Interviewer: The target is a phage tail assembly protein from Methanobrevibacter sp.: MGTELEKVNAGKVTLMIHGKEREIKFGFSAWAKLEEEYNGLKNLEKLQKDVEERPFKVIPHLLFIGLLDKEGVTEENILDDYGLNDIEMITEVFNRAIYGSLPQEESSKTEVEAK

The starting antibody Fv, numbered sequentially along each chain, is: VH: QVQLVQSGAEVKKPGSSVKVSCKASGGTFSSSTFHWVRQAPGQGLEWIGRISNLTDITNYNQKFKGRATITADKSTSTAYMELSSLRSEDTAVYYCARAQLLLPRLLIYWGQGTLVTVSS VL: QIQLTQSPSSLSASVGDRVTITCSASSSVSDIYWYQQKPGKAPKAWIYYTNRLASGVPSRFSGSGSGTDYTLTISSLQPEDFATYYCQQFHNKTATFGGGTKVEIK

This is the structural model for those sequences.
């Protein structure tokens, strides 16, 4: 059961959105969207640049891509309950969901412990 | 291409203050996070603090609270660190480092360092 | 404030050796960041979020750990890996660095 599916699901995190605790997870459909826009995460420089230039457009967009329960939620309203001082916590939610969704490489024997 | 250019070396007397500048080019200054780190001769790295340019929130190592002031000037794309009440043990190379908004805790871009020498 | 203890403080090894550096935190942290510094140079970001290699870092480097105990491993040491390695954590809005581990090539 240490499969790629379990590794992809290890990044499940939650955020209160419109009074309801909702899961942020980058599954196959979310990764397909990221592949279309940012070549997955291979174009990290472009992702970082987009976030820095338009944080209030791009950050809600990224979270919305990973949001599992989209009922009543749009990119425009996903963060309506949050303020500017929450931006670091919000980026940490995204980062935990992203890096928990990436496959972890198993290298020869030593490498699980070293990773 | 992100580049950080720091002000030149300084020699200071105990009890005085120093203000080190860090001019940034490339990237988006107004939403970047700037960290300050020092390294005394032959010693390790010591985090002083940071500023988020998006929020203007600063955070300091408790060791430096009351003596360090970190600011940024968005019109000149320049970050500053001022250290007051200097002592000989403040002799160090002072680095600015820039983080990106999405990864504000990773010091990915570094300036060349500024040597501050505190001696009588 | 969380203290980071790196071990060993220095080591000497031959080209091709497997090298492991440890970073121990005084209390649990979420992740560890690693930096490489060569003499007379600014540090370079090396590993972030415990196990993710920064851009341009050779695949012989890896990171691992959780809670209080973290490692950086070089699977086959190369001459260009001579440097000092620092771990860093971020907790409660502040950062600390470990004391560093100097890696020397025999």
């Amino acid at each position: 059961m240490g499969t790629e599916l379990e590794k992809v699901n290890a990044g499940k995190v939650t955020l209160m959105i419109h009074g309801k605790e909702r899961e942020i997870k980058f599954g196959f459909s979310a990764w397909a969207k990221l592949e279309e826009e940012y070549n997955g995460l291979k174009n990290l420089e472009k992702l970082q640049k987009d976030v820095e230039e338009r944080p209030f457009k791009v950050i809600p967009h990224l979270l919305f891509i990973g949001l599992l329960d989209k009922e009543g939620v749009t990119e425009e309203n996903i963060l309506d309950d949050y303020g500017l001082n929450d931006i670091e916590m919000i980026t940490e939610v995204f980062n935990r969901a992203i890096y928990g969704s990436l496959p972890q490489e198993e290298s020869s024997k030593t490498e699980v412990e070293a990773k | 291409q992100v580049q950080l250019v720091q002000s030149g070396a300084e020699v200071k007397k105990p009890g005085s203050s120093v203000k080190v500048s860090c001019k940034a080019s490339g990237g988006t200054f107004s939403s970047s996070t700037f960290h300050w780190v020092r390294q005394a001769p032959g010693q390790g790295l010591e985090w002083i603090g940071r500023i988020s340019n998006l929020t203007d929130i600063t955070n300091y190592n408790q060791k430096f609270k009351g003596r360090a002031t970190i600011t940024a000037d968005k019109s000149t794309s320049t970050a500053y660190m001022e250290l007051s009440s200097l002592r000989s043990e403040d002799t160090a190379v002072y680095y600015c480092a820039r983080a990106q908004l999405l990864l504000p805790r990773l010091l990915i871009y570094w300036g060349q360092g500024t040597l501050v020498t505190v001696s009588s | 404030q969380i203290q980071l203890t790196q071990s060993p403080s220095s080591l000497s090894a031959s080209v091709g050796d497997r090298v492991t550096i440890t970073c121990s935190a005084s209390s649990s942290v979420s992740d560890i960041y690693w930096y490489q510094q060569k003499p007379g140079k600014a540090p370079k970001a090396w590993i972030y979020y415990t196990n993710r290699l920064a851009s341009g870092v050779p695949s012989r480097f890896s990171g691992s750990g959780s809670g209080t105990d973290y490692t950086l491993t070089i699977s086959s040491l190369q001459p260009e890996d001579f440097a000092t390695y620092y771990c860093q954590q971020f907790h409660n809005k502040t950062a600390t660095f470990g004391g560093g581990t100097k890696v020397e090539i025999k």

Designer: All structures and binding effects here are computed predictions, not experimental measurements.

Interviewer: After heavy L54V + light N51W, how does binding compare with the start, our reference?

Designer: It is predicted to be worse. Heavy L54 in CDR-H2 rests against target F56, L84 and I87, while the shorter valine reaches only L84. Light position 51 merely grazes the target with either side chain. The binder shifts, and heavy R105 loses its salt bridge to target E88. Reduced hydrophobic contact is a plausible cause, but neither replacement is isolated.

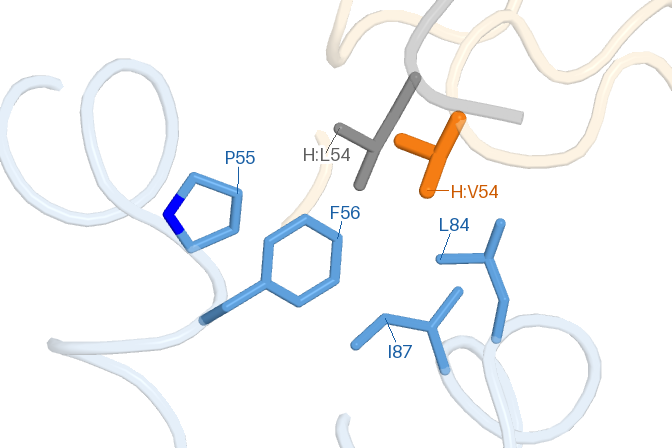
Heavy L54V near target F56, L84 and I87, with the old side chain gray, the new one orange and target residues blue. Dashes in these pictures mark polar contacts in a single prediction; the text goes by what most predictions agree on, which may be fewer bonds.

Interviewer: Which way does heavy L54E + L102G move affinity?

Designer: Sharply downward, by prediction. The variant cannot be placed reliably, so its contacts are unknown. In the reference, heavy L102 in CDR-H3 nestles among target L47, Q48, V51, T91 and F94. Glycine removes that side chain, and glutamate brings charge to the hydrophobic patch under heavy L54. Either could be costly.

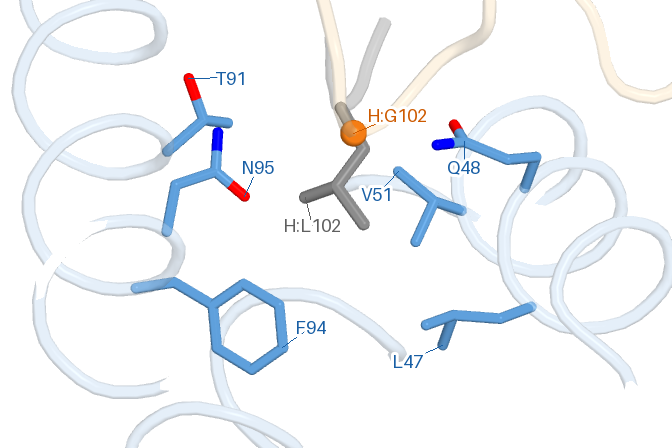
Heavy L102G overlaid on the reference pose, with target L47, V51 and F94.

Interviewer: Which binds more tightly, heavy T28N + light Y49V or the reference?

Designer: The reference is expected to. Light Y49 in CDR-L2 hydrogen-bonds to target E92 and N95, whereas valine has no hydroxyl and keeps only the contact with target Y99. In CDR-H1, heavy N28 still touches target E52, but the backbone hydrogen bond is gone. Both losses may matter.

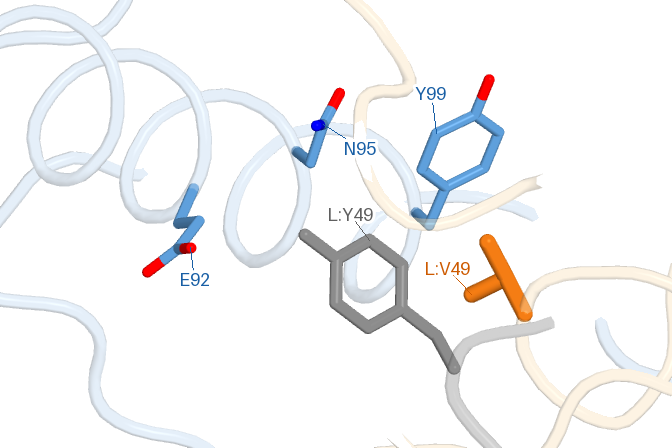
Light Y49V beside target E92, N95 and Y99.

Interviewer: Does heavy S31D + S32R improve the fit?

Designer: No, predicted binding is far worse. Heavy S31 in CDR-H1 hydrogen-bonds to the backbone of target E52, and heavy S32 brushes that residue. Aspartate might repel the glutamate and arginine might crowd the loop, but without a dependable pose that remains conjecture.

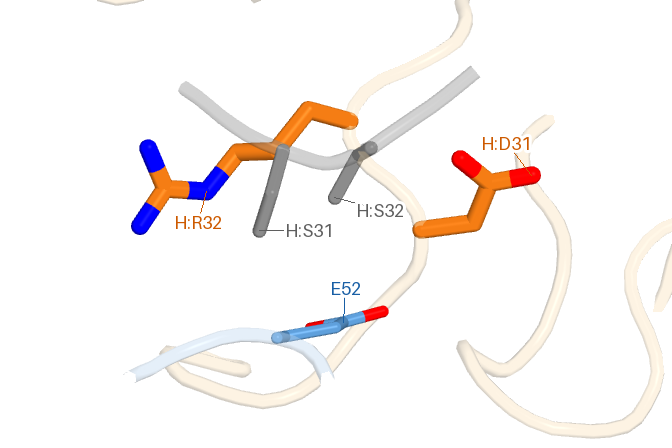
Heavy S31D + S32R overlaid on the reference pose, beside target E52.

Interviewer: How does the binder fare after light R52N?

Designer: It is predicted to bind better, and becomes the reference. The CDR-L2 arginine touches target Y99 and L102 and hydrogen-bonds to the Y99 backbone; asparagine simply rests against Y99. As the binder resettles, heavy L101 gains contact with target E52, and heavy L102 a backbone hydrogen bond to target Q48. However, heavy T28 loses its bond to target E52, and heavy L54 leaves target F56. The benefit may lie in how CDR-H3 sits, though these mixed changes don't clearly explain it.

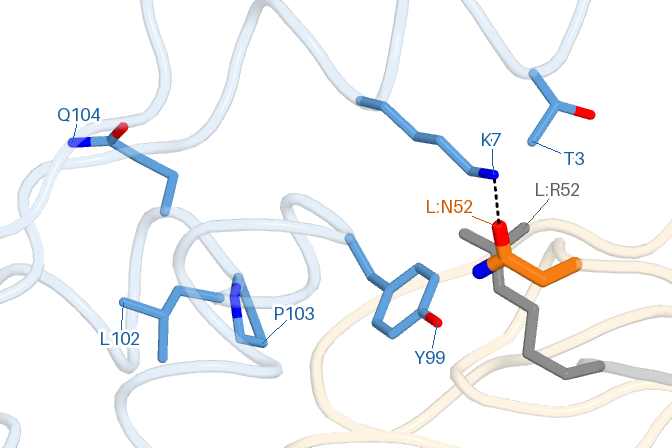
Light R52N near target Y99, L102, P103 and Q104.

Interviewer: Where does heavy T55S + light D31Y take affinity?

Designer: Predicted affinity stays about level, so the reference stands. Serine, like threonine, contacts target L84 from CDR-H2. In CDR-L1, a hydrogen bond to target S101 gives way to glancing contacts with R96, Y99 and G100, suggesting that bond is dispensable.

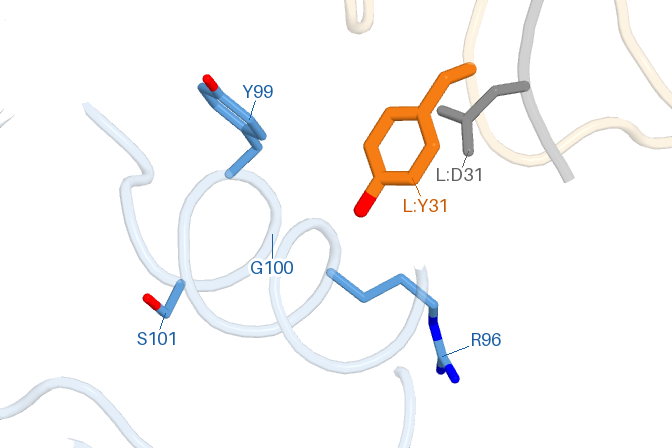
Light D31Y near target R96, Y99, G100 and S101.

Interviewer: Between heavy P104W + R105K and the reference, which holds on more tightly?

Designer: The variant, in the predictions, and both replacements carry forward. Heavy P104 only leans on target E88. Tryptophan spreads across target E88 and E92 and hydrogen-bonds to T91 and the E88 backbone. Heavy K105 keeps arginine's salt bridge to target E92, though not the one to E88. A broad ring with a hydrogen-bond donor plausibly suits this helix, but the lysine may contribute too.

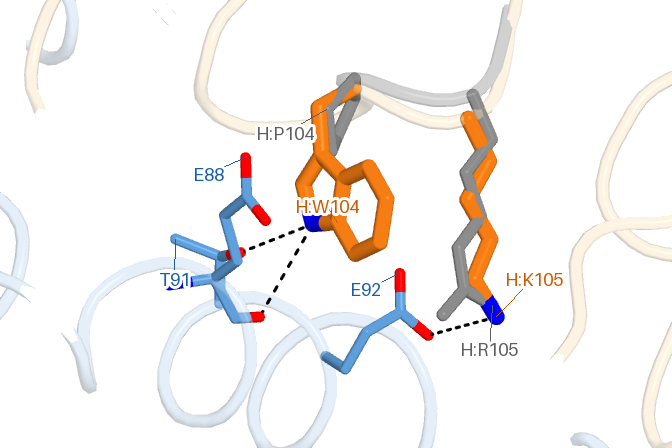
Heavy P104W + R105K against target E88, T91 and E92.

Interviewer: Does heavy T28L + L101N make the surfaces more complementary?

Designer: No, computed binding worsens greatly. Heavy L101 sits against target V51 and P55, with a backbone hydrogen bond to E52, while asparagine only skims them. Heavy L28 regains a backbone bond to target E52, apparently too little compensation. I suspect the polar side chain suits that nonpolar patch poorly.

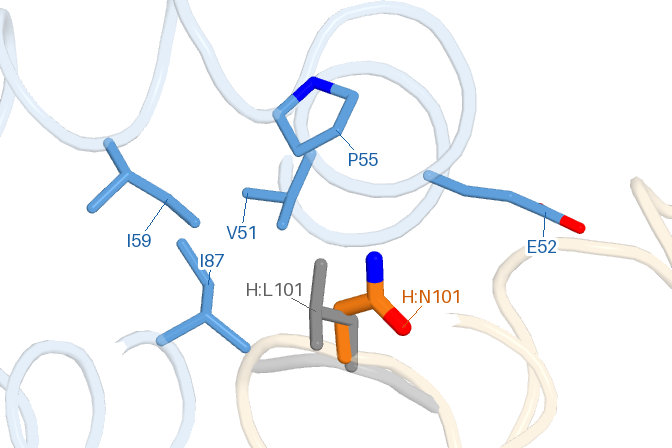
Heavy L101N near target V51, E52 and P55.

Interviewer: With heavy S31T + Q100S, how does binding compare?

Designer: It is predicted to be comparable, so neither is kept. Threonine retains a hydroxyl and the bond to the target E52 backbone. Heavy S100 touches target Q48 and E52 as glutamine does, and adds a hydrogen bond to Q48. Light Y48 reaches target L44, but heavy L102 loses hold of target Q48, so the changes may cancel.

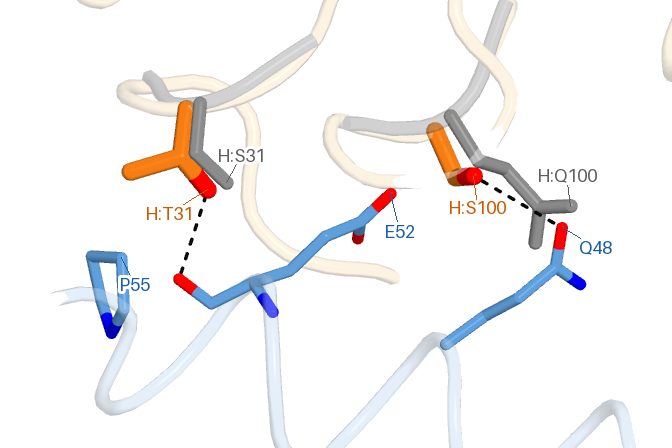
Heavy S31T + Q100S beside target Q48, E52 and P55.

Interviewer: In which direction does heavy T28S + W104P shift affinity?

Designer: It is expected to drop. Heavy S28 gains a backbone hydrogen bond to target E52, while heavy L101 loses its own. Proline cannot donate hydrogen bonds and only grazes target T91 and N95, giving up tryptophan's hold on that helix. That fits a useful role for heavy W104.

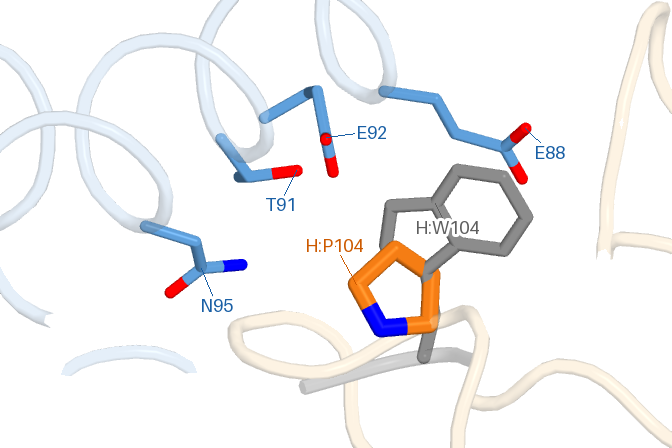
Heavy W104P near target E88, T91, E92 and N95.

Interviewer: Which is the tighter binder, heavy L103S + W104R or the reference?

Designer: The reference, by a wide predicted margin. Arginine keeps tryptophan's hydrogen bonds and adds a salt bridge to target E88, but leaves E92. Heavy position 103 makes only faint contact either way, and heavy L101 loses its bond to target E52. The contacts don't explain so large a drop; either replacement might disturb the loop's shape.

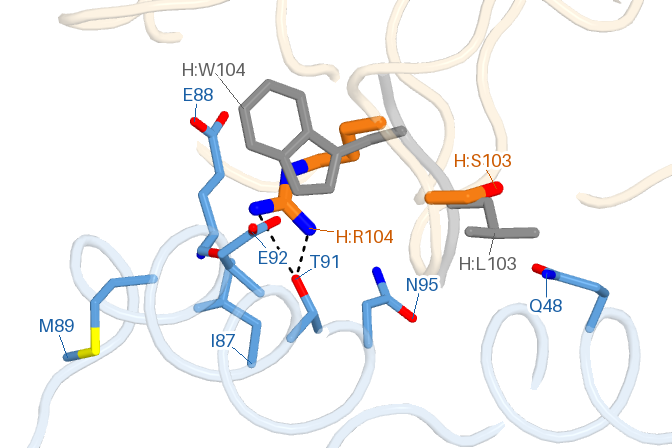
Heavy L103S + W104R near target Q48, E88, T91, E92 and N95.

Interviewer: Does heavy Q100S + I108E improve the interface?

Designer: Yes, modelled binding improves, making this the reference. Heavy I108 in CDR-H3 has no consistent target contact, whereas glutamate hydrogen-bonds to target Q48. So does heavy S100, which gives up contact with target E52. Heavy T28 regains its bond to that E52, and light Y48 meets target L44. Since heavy Q100S brings no gain alongside S31T, the glutamate or the pairing may matter, perhaps because serine leaves it room.

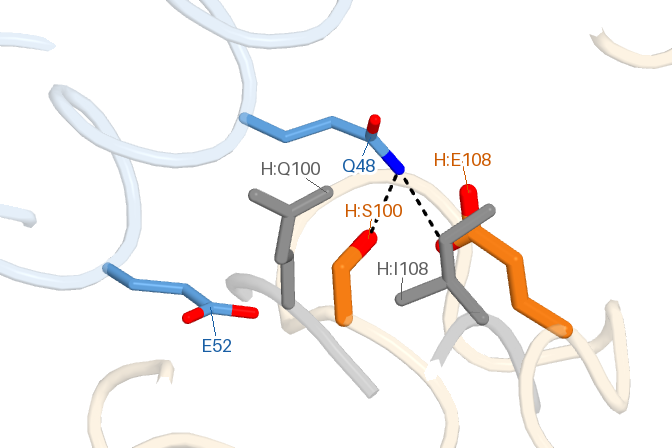
Heavy Q100S + I108E beside target Q48 and E52.

Interviewer: How does binding compare following heavy S100M + W104P?

Designer: It is computed to be worse. Methionine touches target Q48 and E52 but lacks serine's hydrogen bond to Q48. Proline again forfeits the bonds to target E88 and T91. Both replacements remove a donor, so I can't apportion the loss.

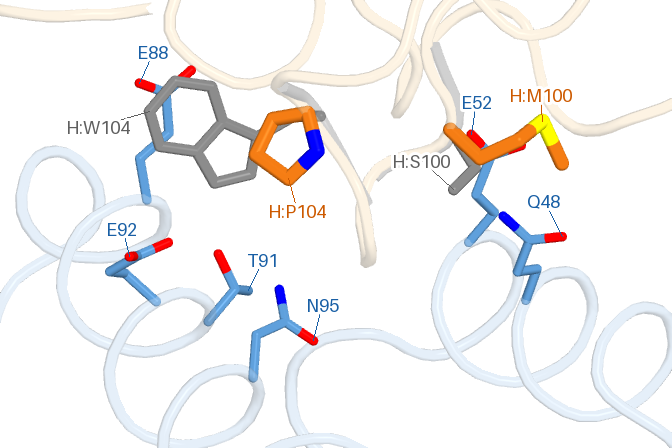
Heavy S100M + W104P near target Q48, E52, E88 and T91.

Interviewer: Which way does affinity go with heavy L101K?

Designer: Downward, the prediction says. Lysine forms a salt bridge with target E52 but abandons V51 and P55, and heavy T28 and S31 lose contacts with that E52. As with asparagine here, the likely lesson is that this spot prefers a hydrophobic side chain, despite the nearby charge.

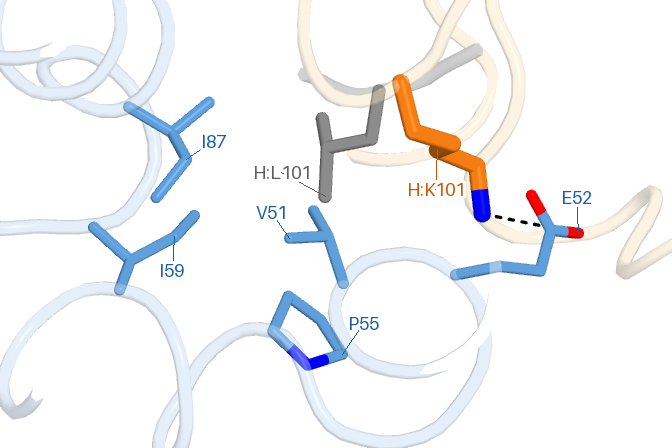
Heavy L101K near target V51, E52 and P55.

Interviewer: Does light Y49K or the reference bind more tightly?

Designer: The reference, as modelled. Tyrosine now lies against target N95, R96 and Y99. Lysine loses R96, and light Y48 parts from target L44. Together with the valine variant, this suggests the aromatic ring is useful; target R96 may also repel lysine.

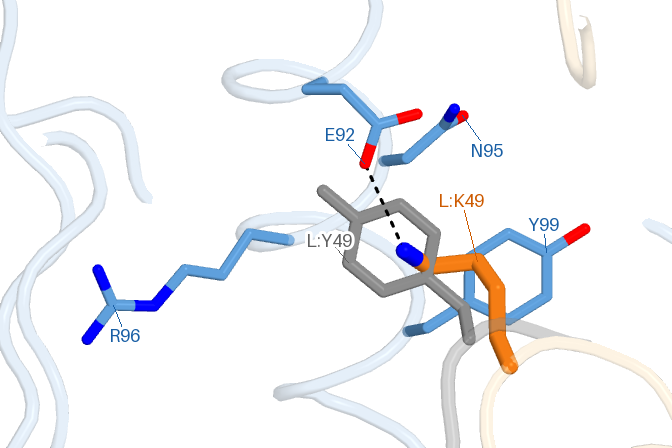
Light Y49K beside target E92, N95, R96 and Y99.

Interviewer: Which design comes out best overall?

Designer: The one with heavy Q100S + P104W + R105K + I108E and light R52N. It is predicted to bind far better than the start, with a confidently modelled interface: VH: QVQLVQSGAEVKKPGSSVKVSCKASGGTFSSSTFHWVRQAPGQGLEWIGRISNLTDITNYNQKFKGRATITADKSTSTAYMELSSLRSEDTAVYYCARASLLLWKLLEYWGQGTLVTVSS VL: QIQLTQSPSSLSASVGDRVTITCSASSSVSDIYWYQQKPGKAPKAWIYYTNNLASGVPSRFSGSGSGTDYTLTISSLQPEDFATYYCQQFHNKTATFGGGTKVEIK

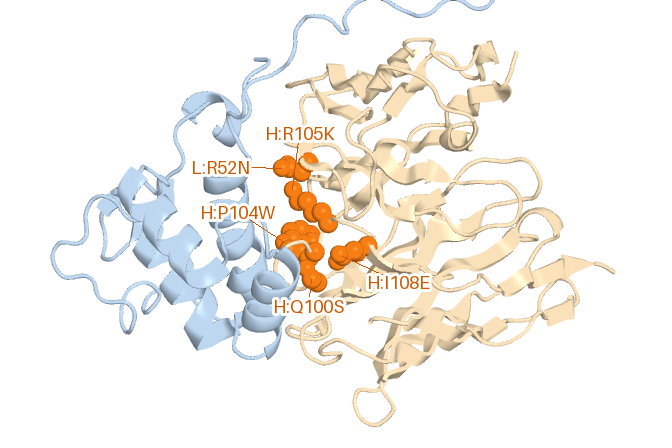
The final complex, with the target pale blue, the binder pale orange and side chains that differ from the start as orange spheres.

Interviewer: What does this target want from a binder?

Designer: The predictions favor a hydrophobic center: heavy L101 on target V51 and P55, heavy L102 on target L47, V51 and F94, and heavy L54 on target L84 and I87. Around it they favor aromatic rings, with heavy W104 along target E88, T91 and E92, and light Y49 against target N95, R96 and Y99.

Polar partners complete the site. Heavy S100 and E108 bond to target Q48, a small hydroxyl side chain at heavy 31 meets target E52, and heavy R98, R50 and K105 pair with target E52, E88 and E92 respectively. At light 52, asparagine is preferred to arginine.

The predictions argue against shrinking those leucines or making them polar, replacing those rings, or charging heavy 31 and 32 together, though much of that evidence comes from paired replacements. Here, a new salt bridge appears to be a poor trade for a well-seated nonpolar side chain.